# Tuning a minibinder against an ArsR family regulator

The target is an ArsR family transcriptional regulator from Chloroflexota.

Target sequence: MSEGNPQINRVLDALGNQVRRDILLMLREGPMPVGTIATHFSISRPAISKHLRILQEADLVGYNINGTSNVFYLKPAGFRDLRVYLDLFWDDALAHFKRFAEGNRHLEP

Starting binder sequence: SLSPKEEFEELKEEYENYAENSDDEDNIFVYLAILAKLIKLIKKVKDPELFEEAADLLKEVMDKAFEKLDQ

A model of the two together, with the target as the first chain:
Amino acid sequence: MSEGNPQINRVLDALGNQVRRDILLMLREGPMPVGTIATHFSISRPAISKHLRILQEADLVGYNINGTSNVFYLKPAGFRDLRVYLDLFWDDALAHFKRFAEGNRHLEP
Amino acid sequence: SLSPKEEFEELKEEYENYAENSDDEDNIFVYLAILAKLIKLIKKVKDPELFEEAADLLKEVMDKAFEKLDQ
């Protein structure tokens, strides 16, 4: 299991909010300034900035400063790390199931 | 509070409804959110038949999410 990997927990928590998922979908189309992102939602711009900070802390987005505006973009490496974690978690889940089935004296598949 | 079986049925329904009602590009990050919930469920499931069902769903949703993410 991925104990001692608090970053994955941050990723999973970040994905638990619908606004953050919608922001990620928008950024999939390309980098976008925070002001532009905010125009797509009914919540305040400070609330959007808070969501972006959560995504940044989970390493799912980054930003560049362009004049007075932060331009946000997806960070593919954060999602690849999540994929690696999920593959290992699934392998561990399958191994756990096999041990449980063997404990129940499984004869054959 | 929901039993693990009831939690599984809700997650399965959430996935199937979202996947079936997608007219356009799915929000692939919804699938990742469902995966997060499945991970939590699998860690507490003790019934081997439910465990197998949940693990199979996890794999199906993983494949869906990451196939689309790579595009």

Every structure and outcome here is a computed view of the interface, not a laboratory measurement.

## The loop and helices of the binding face

Against the target, N27A/M62L makes for a far worse predicted binder. The binder's loop residue Asn27 hydrogen bonds to target Asp22 and the Arg21 backbone, while its Met62, on helix 3, lies against target Leu86, Asp87 and Trp90. Alanine cannot make those side-chain bonds, a plausible cost, but the mutant cannot be placed reliably and either mutation could be responsible.

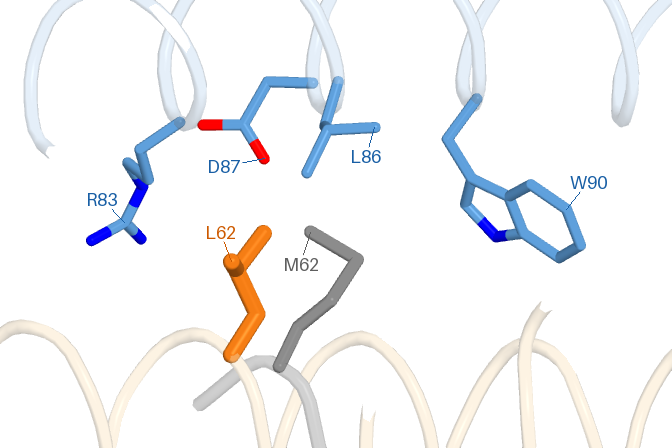
M62L beside target Leu86, Asp87 and Trp90, with the old side chain gray, the new one orange and target residues blue. The close-ups each come from a single predicted structure, whose polar contacts are dashed; some don't hold up in repeat predictions, and the text doesn't count them.

The computed verdict on A36V/I39Y is that it matters little. On binder helix 2, Val36 meets target Leu12 just as alanine does. Tyr39 trades isoleucine's contact with target Leu12 for a hydrogen bond to Tyr85, keeping Leu86 and Phe89. Gains and losses elsewhere may cancel, and neither mutation is kept.

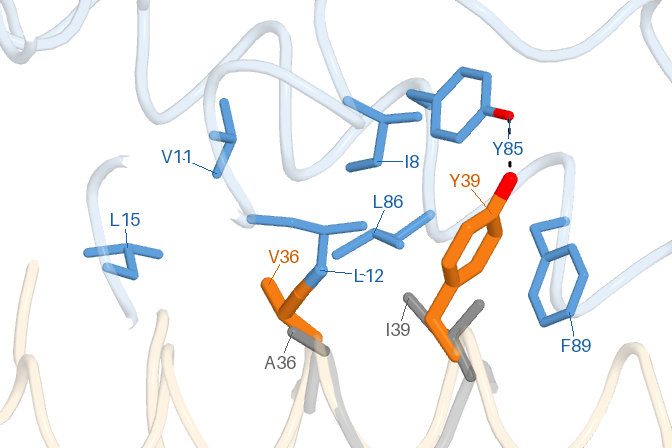
A36V/I39Y among target Leu12, Tyr85, Leu86 and Phe89.

For D26Y/F66W, predicted binding is much higher, and this becomes the working design. Binder loop position 26 only grazes target Leu25 with either side chain. On helix 3, Trp66 keeps phenylalanine's contacts with target Arg83 and Leu86 but loses Leu82. The larger ring might cover this patch better, though the contacts neither explain the gain nor single out a mutation.

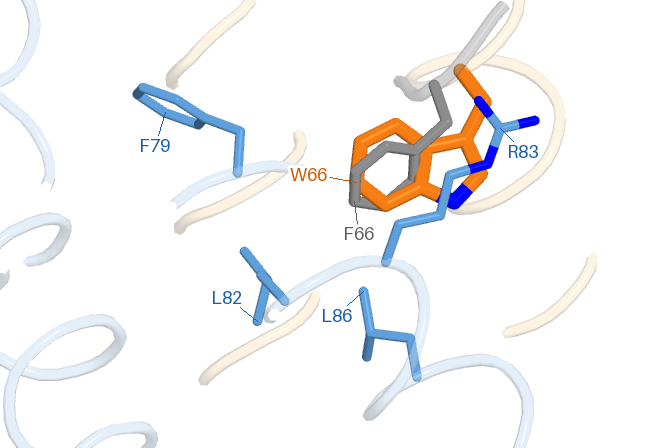
F66W with target Phe79, Leu82, Arg83 and Leu86.

The A33L/D70E mutant's modelled grip is far looser than before. In the working design, Ala33 of helix 2 sits against target Arg21, and Asp70 of helix 3 forms a salt bridge with target Arg83. Leucine may be too bulky, or glutamate too long, but no dependable structure emerges to distinguish them.

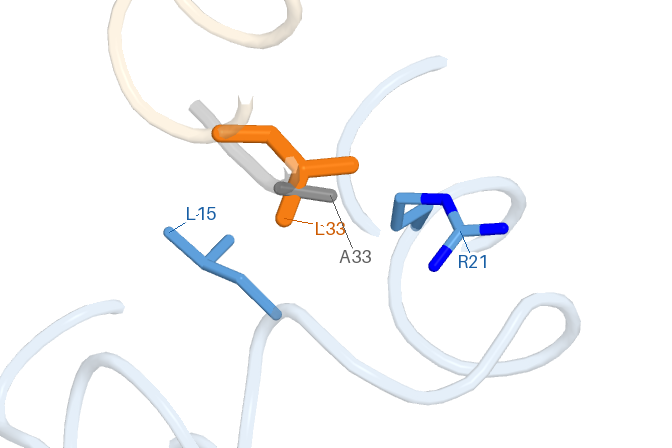
A33L near target Leu15 and Arg21.

## The edges of the interface

K43T/K46E is predicted to strongly disfavor complex formation. Binder Lys43, on helix 2, rests on target Phe89, and the binder's loop residue Lys46 pairs with target Glu108. Threonine shortens the first side chain, and glutamate could turn the second interaction into repulsion. Both remain inferences, since the mutant's placement is uncertain.

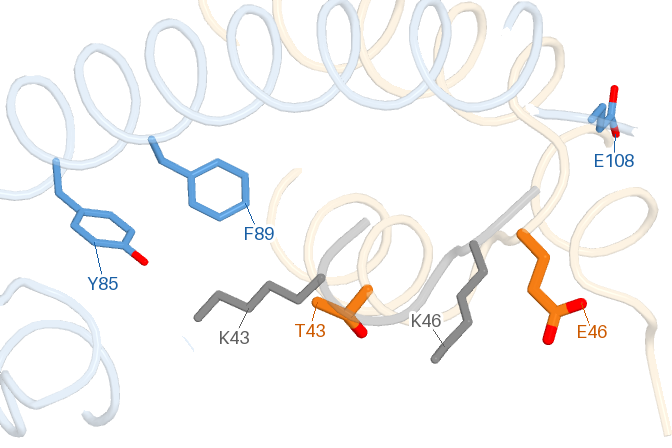
K43T/K46E with target Tyr85, Phe89 and Glu108.

L69F makes for a much poorer binder in the prediction. Near the end of binder helix 3, Leu69 merely brushes target Arg28, whereas phenylalanine reaches target Phe79. That aromatic pairing looks attractive, so the contacts leave the drop unexplained.

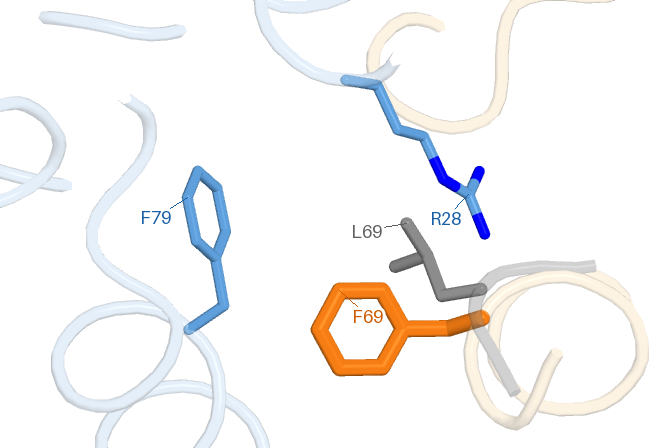
L69F near target Arg28 and Phe79.

The computed verdict on K43Q/P48I is strongly detrimental. It replaces both the lysine lying on target Phe89 and binder Pro48, which meets target Phe100 at the start of helix 3. The mutant finds no convincing arrangement on the target, and the pair alone cannot tell us which loss matters.

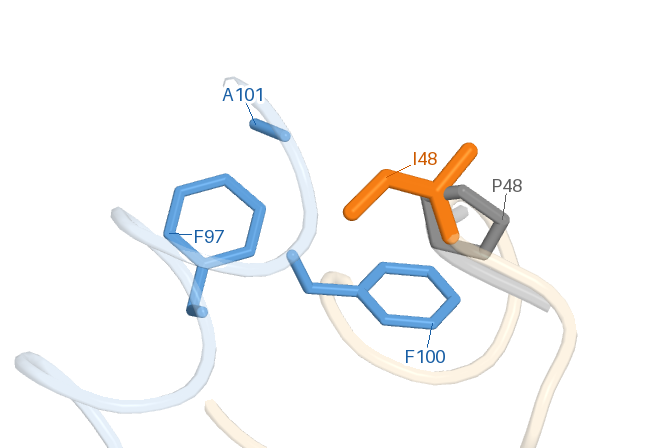
P48I with target Phe97, Phe100 and Ala101.

For N27Y/E53K, expected binding is far lower. Binder Glu53, on helix 3, has no persistent partner on the target, whereas Asn27 is hydrogen bonded to target Arg21 and Asp22 and touches Leu25. Tyrosine probably cannot reproduce that compact polar fit. As with alanine here, though, there is a companion mutation and no trustworthy bound structure.

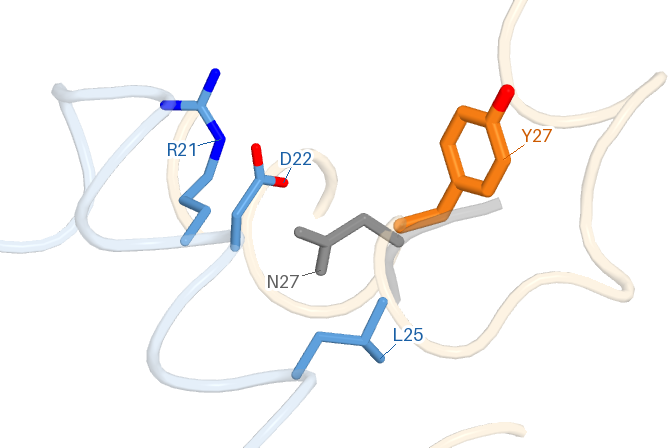
N27Y laid onto the earlier design's pose, beside target Arg21, Asp22 and Leu25.

With P48I alone, the predicted grip is much looser. Binder Ile48 keeps proline's contact with target Phe100 and adds Phe97, while binder Ile39 loses target Leu12. Proline suits the first turn of a helix, so its backbone geometry may be worth more than extra hydrophobic contact.

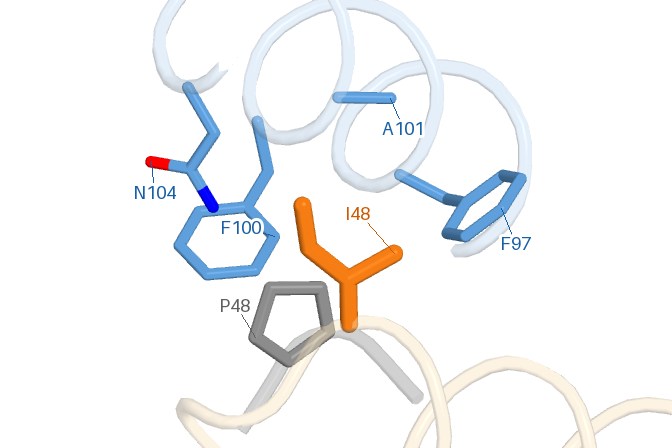
P48I beside target Phe97, Phe100, Ala101 and Asn104.

## Around target Phe89 and Trp90

L58F is expected to favor complex formation, and it joins the working design. In the middle of binder helix 3, phenylalanine keeps leucine's contacts with target Phe89 and Trp90 and extends to Leu86, which binder Ile39 gives up. The broader ring probably fills this aromatic, hydrophobic patch more completely.

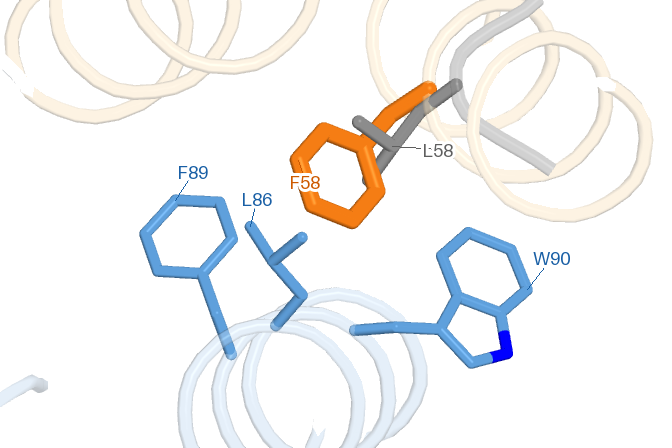
L58F among target Leu86, Phe89 and Trp90.

I42L/A55I makes for a worse predicted binder. Position 42 on binder helix 2 touches target Phe89 either way. On helix 3, Ile55 adds target Phe97 to alanine's contact with Trp90. The contacts show no obvious penalty; perhaps isoleucine's branch near the backbone fits awkwardly at 55, or leucine's shape does at 42.

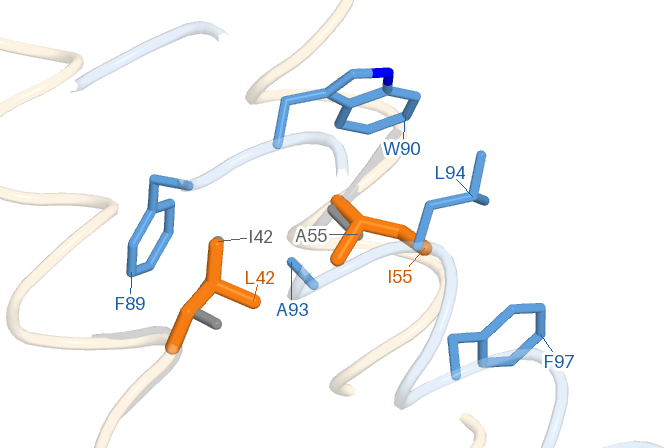
I42L/A55I with target Phe89, Trp90 and Phe97.

The computed verdict on A55L/M62K is beneficial, and both mutations are carried forward. Binder Leu55 reaches beyond target Trp90 to Ala93, Leu94 and Phe97, although binder Phe51 loses that alanine. Lys62 keeps methionine's contacts with target Leu86 and Trp90 and adds a salt bridge to Asp87. Leucine seems to fill hydrophobic space, while lysine offers both a nonpolar stem and a matching charge. Either or both could supply the gain.

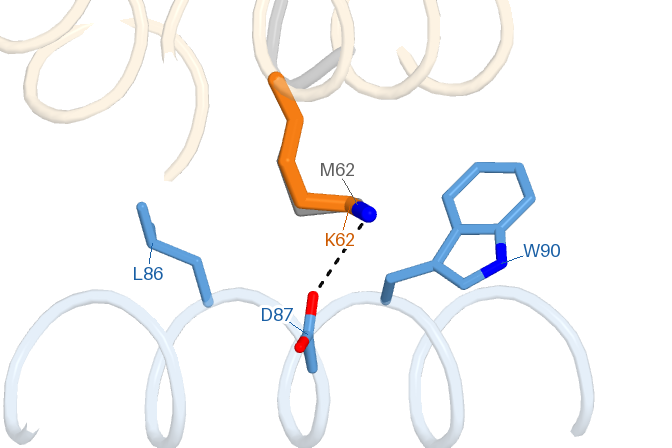
M62K beside target Leu86, Asp87 and Trp90.

For I42V/F58I, modelled binding is far lower. Binder Val42 still meets target Phe89, but Ile58 retains only target Trp90, losing Leu86 and Phe89, and neighboring contacts rearrange. This fits the idea that position 58 benefits from a large ring, though the smaller valine may contribute.

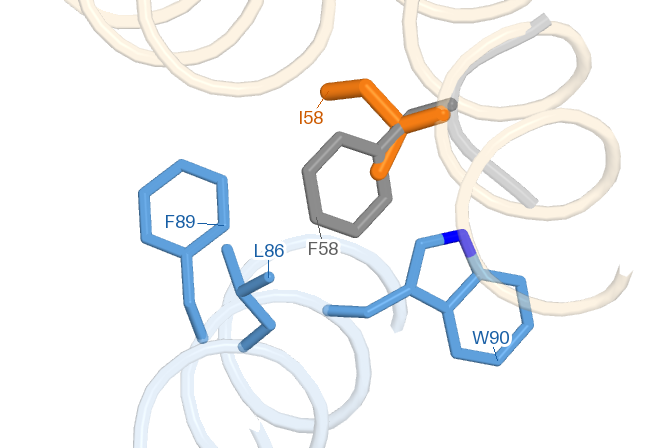
F58I with target Leu86, Phe89 and Trp90.

The K43Q mutant's predicted grip is looser than before. Glutamine touches target Phe89 as lysine does. Farther away, binder Trp66 gains a hydrogen bond to target Asp87, and binder Gln71 loses its backbone bond to target Arg28. Lysine's charge or longer hydrocarbon stem may matter, but the local contacts do not settle it.

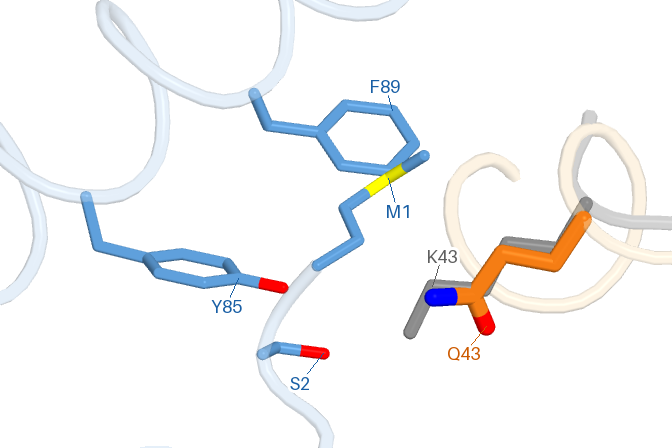
K43Q near target Met1, Ser2, Tyr85 and Phe89.

## The flanks at target Phe97 and Arg28

F51Y/L69F is predicted to leave complex formation about unchanged, and is not kept. On binder helix 3, Tyr51 keeps target Phe97, hydrogen bonds to the Ala93 backbone and reaches His96 and Leu107. Binder Phe69 again finds target Phe79, while contacts with target Leu12, Arg21 and Arg28 are lost elsewhere. Tyrosine might be offsetting the earlier L69F penalty, but the working design has changed since then.

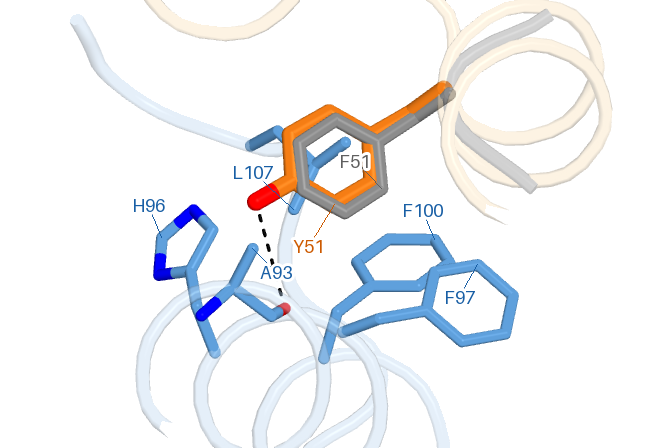
F51Y among target Ala93, His96, Phe97 and Leu107.

I28Y makes for an essentially unchanged binder in the prediction, and is also left behind. At the start of binder helix 2, tyrosine keeps isoleucine's contact with target Arg28, hydrogen bonds to it and adds target Leu25. Binder Ile39 meanwhile loses target Leu12, which may offset those gains.

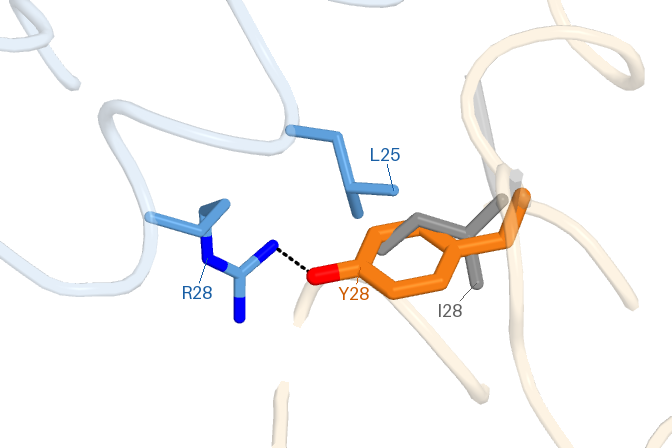
I28Y beside target Leu25 and Arg28.

## The interface as a whole

The best design carries D26Y/A55L/L58F/M62K/F66W. It is predicted to bind far better than the start, through a confidently modelled interface.

Final binder sequence: SLSPKEEFEELKEEYENYAENSDDEYNIFVYLAILAKLIKLIKKVKDPELFEEALDLFKEVKDKAWEKLDQ

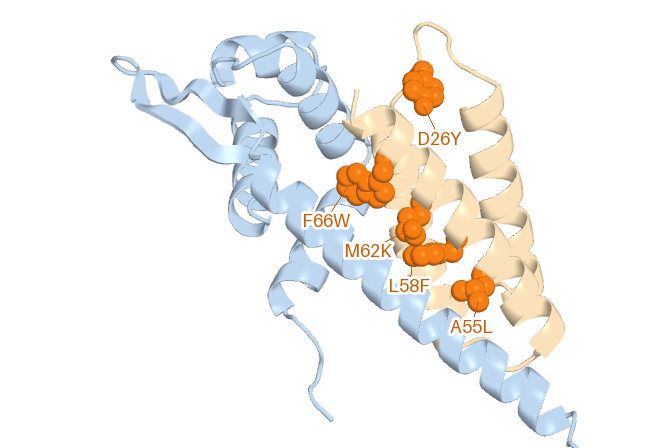
The final complex, with the target pale blue, the binder pale orange and side chains that differ from the start as orange spheres.

The predictions favor a broad hydrophobic face on binder helix 3, covering the target from Phe79 to Phe97. Phenylalanine at binder position 58 has the clearest support. Leucine at 55, lysine at 62 opposite target Asp87, and tryptophan at 66 also suit this face, though they, like binder Tyr26, are supported only in pairs. On binder helix 2, Phe29, Leu32, Ile39 and Ile42 complete the nonpolar surface. At its edge, binder Asn27 hydrogen bonds to target Arg21 and Asp22, and binder Asp70 pairs with target Arg83.

The predictions also favor keeping the binder's Pro48, Lys43 and Leu69, where single mutations do harm. Paired mutations argue, less directly, against replacing its Asn27, enlarging Ala33, reversing the charge of Lys46, altering Ile42, or putting isoleucine at 55 or 58. Extra contacts alone are a poor guide: on the flanks, added rings and hydrogen bonds often bring no predicted gain.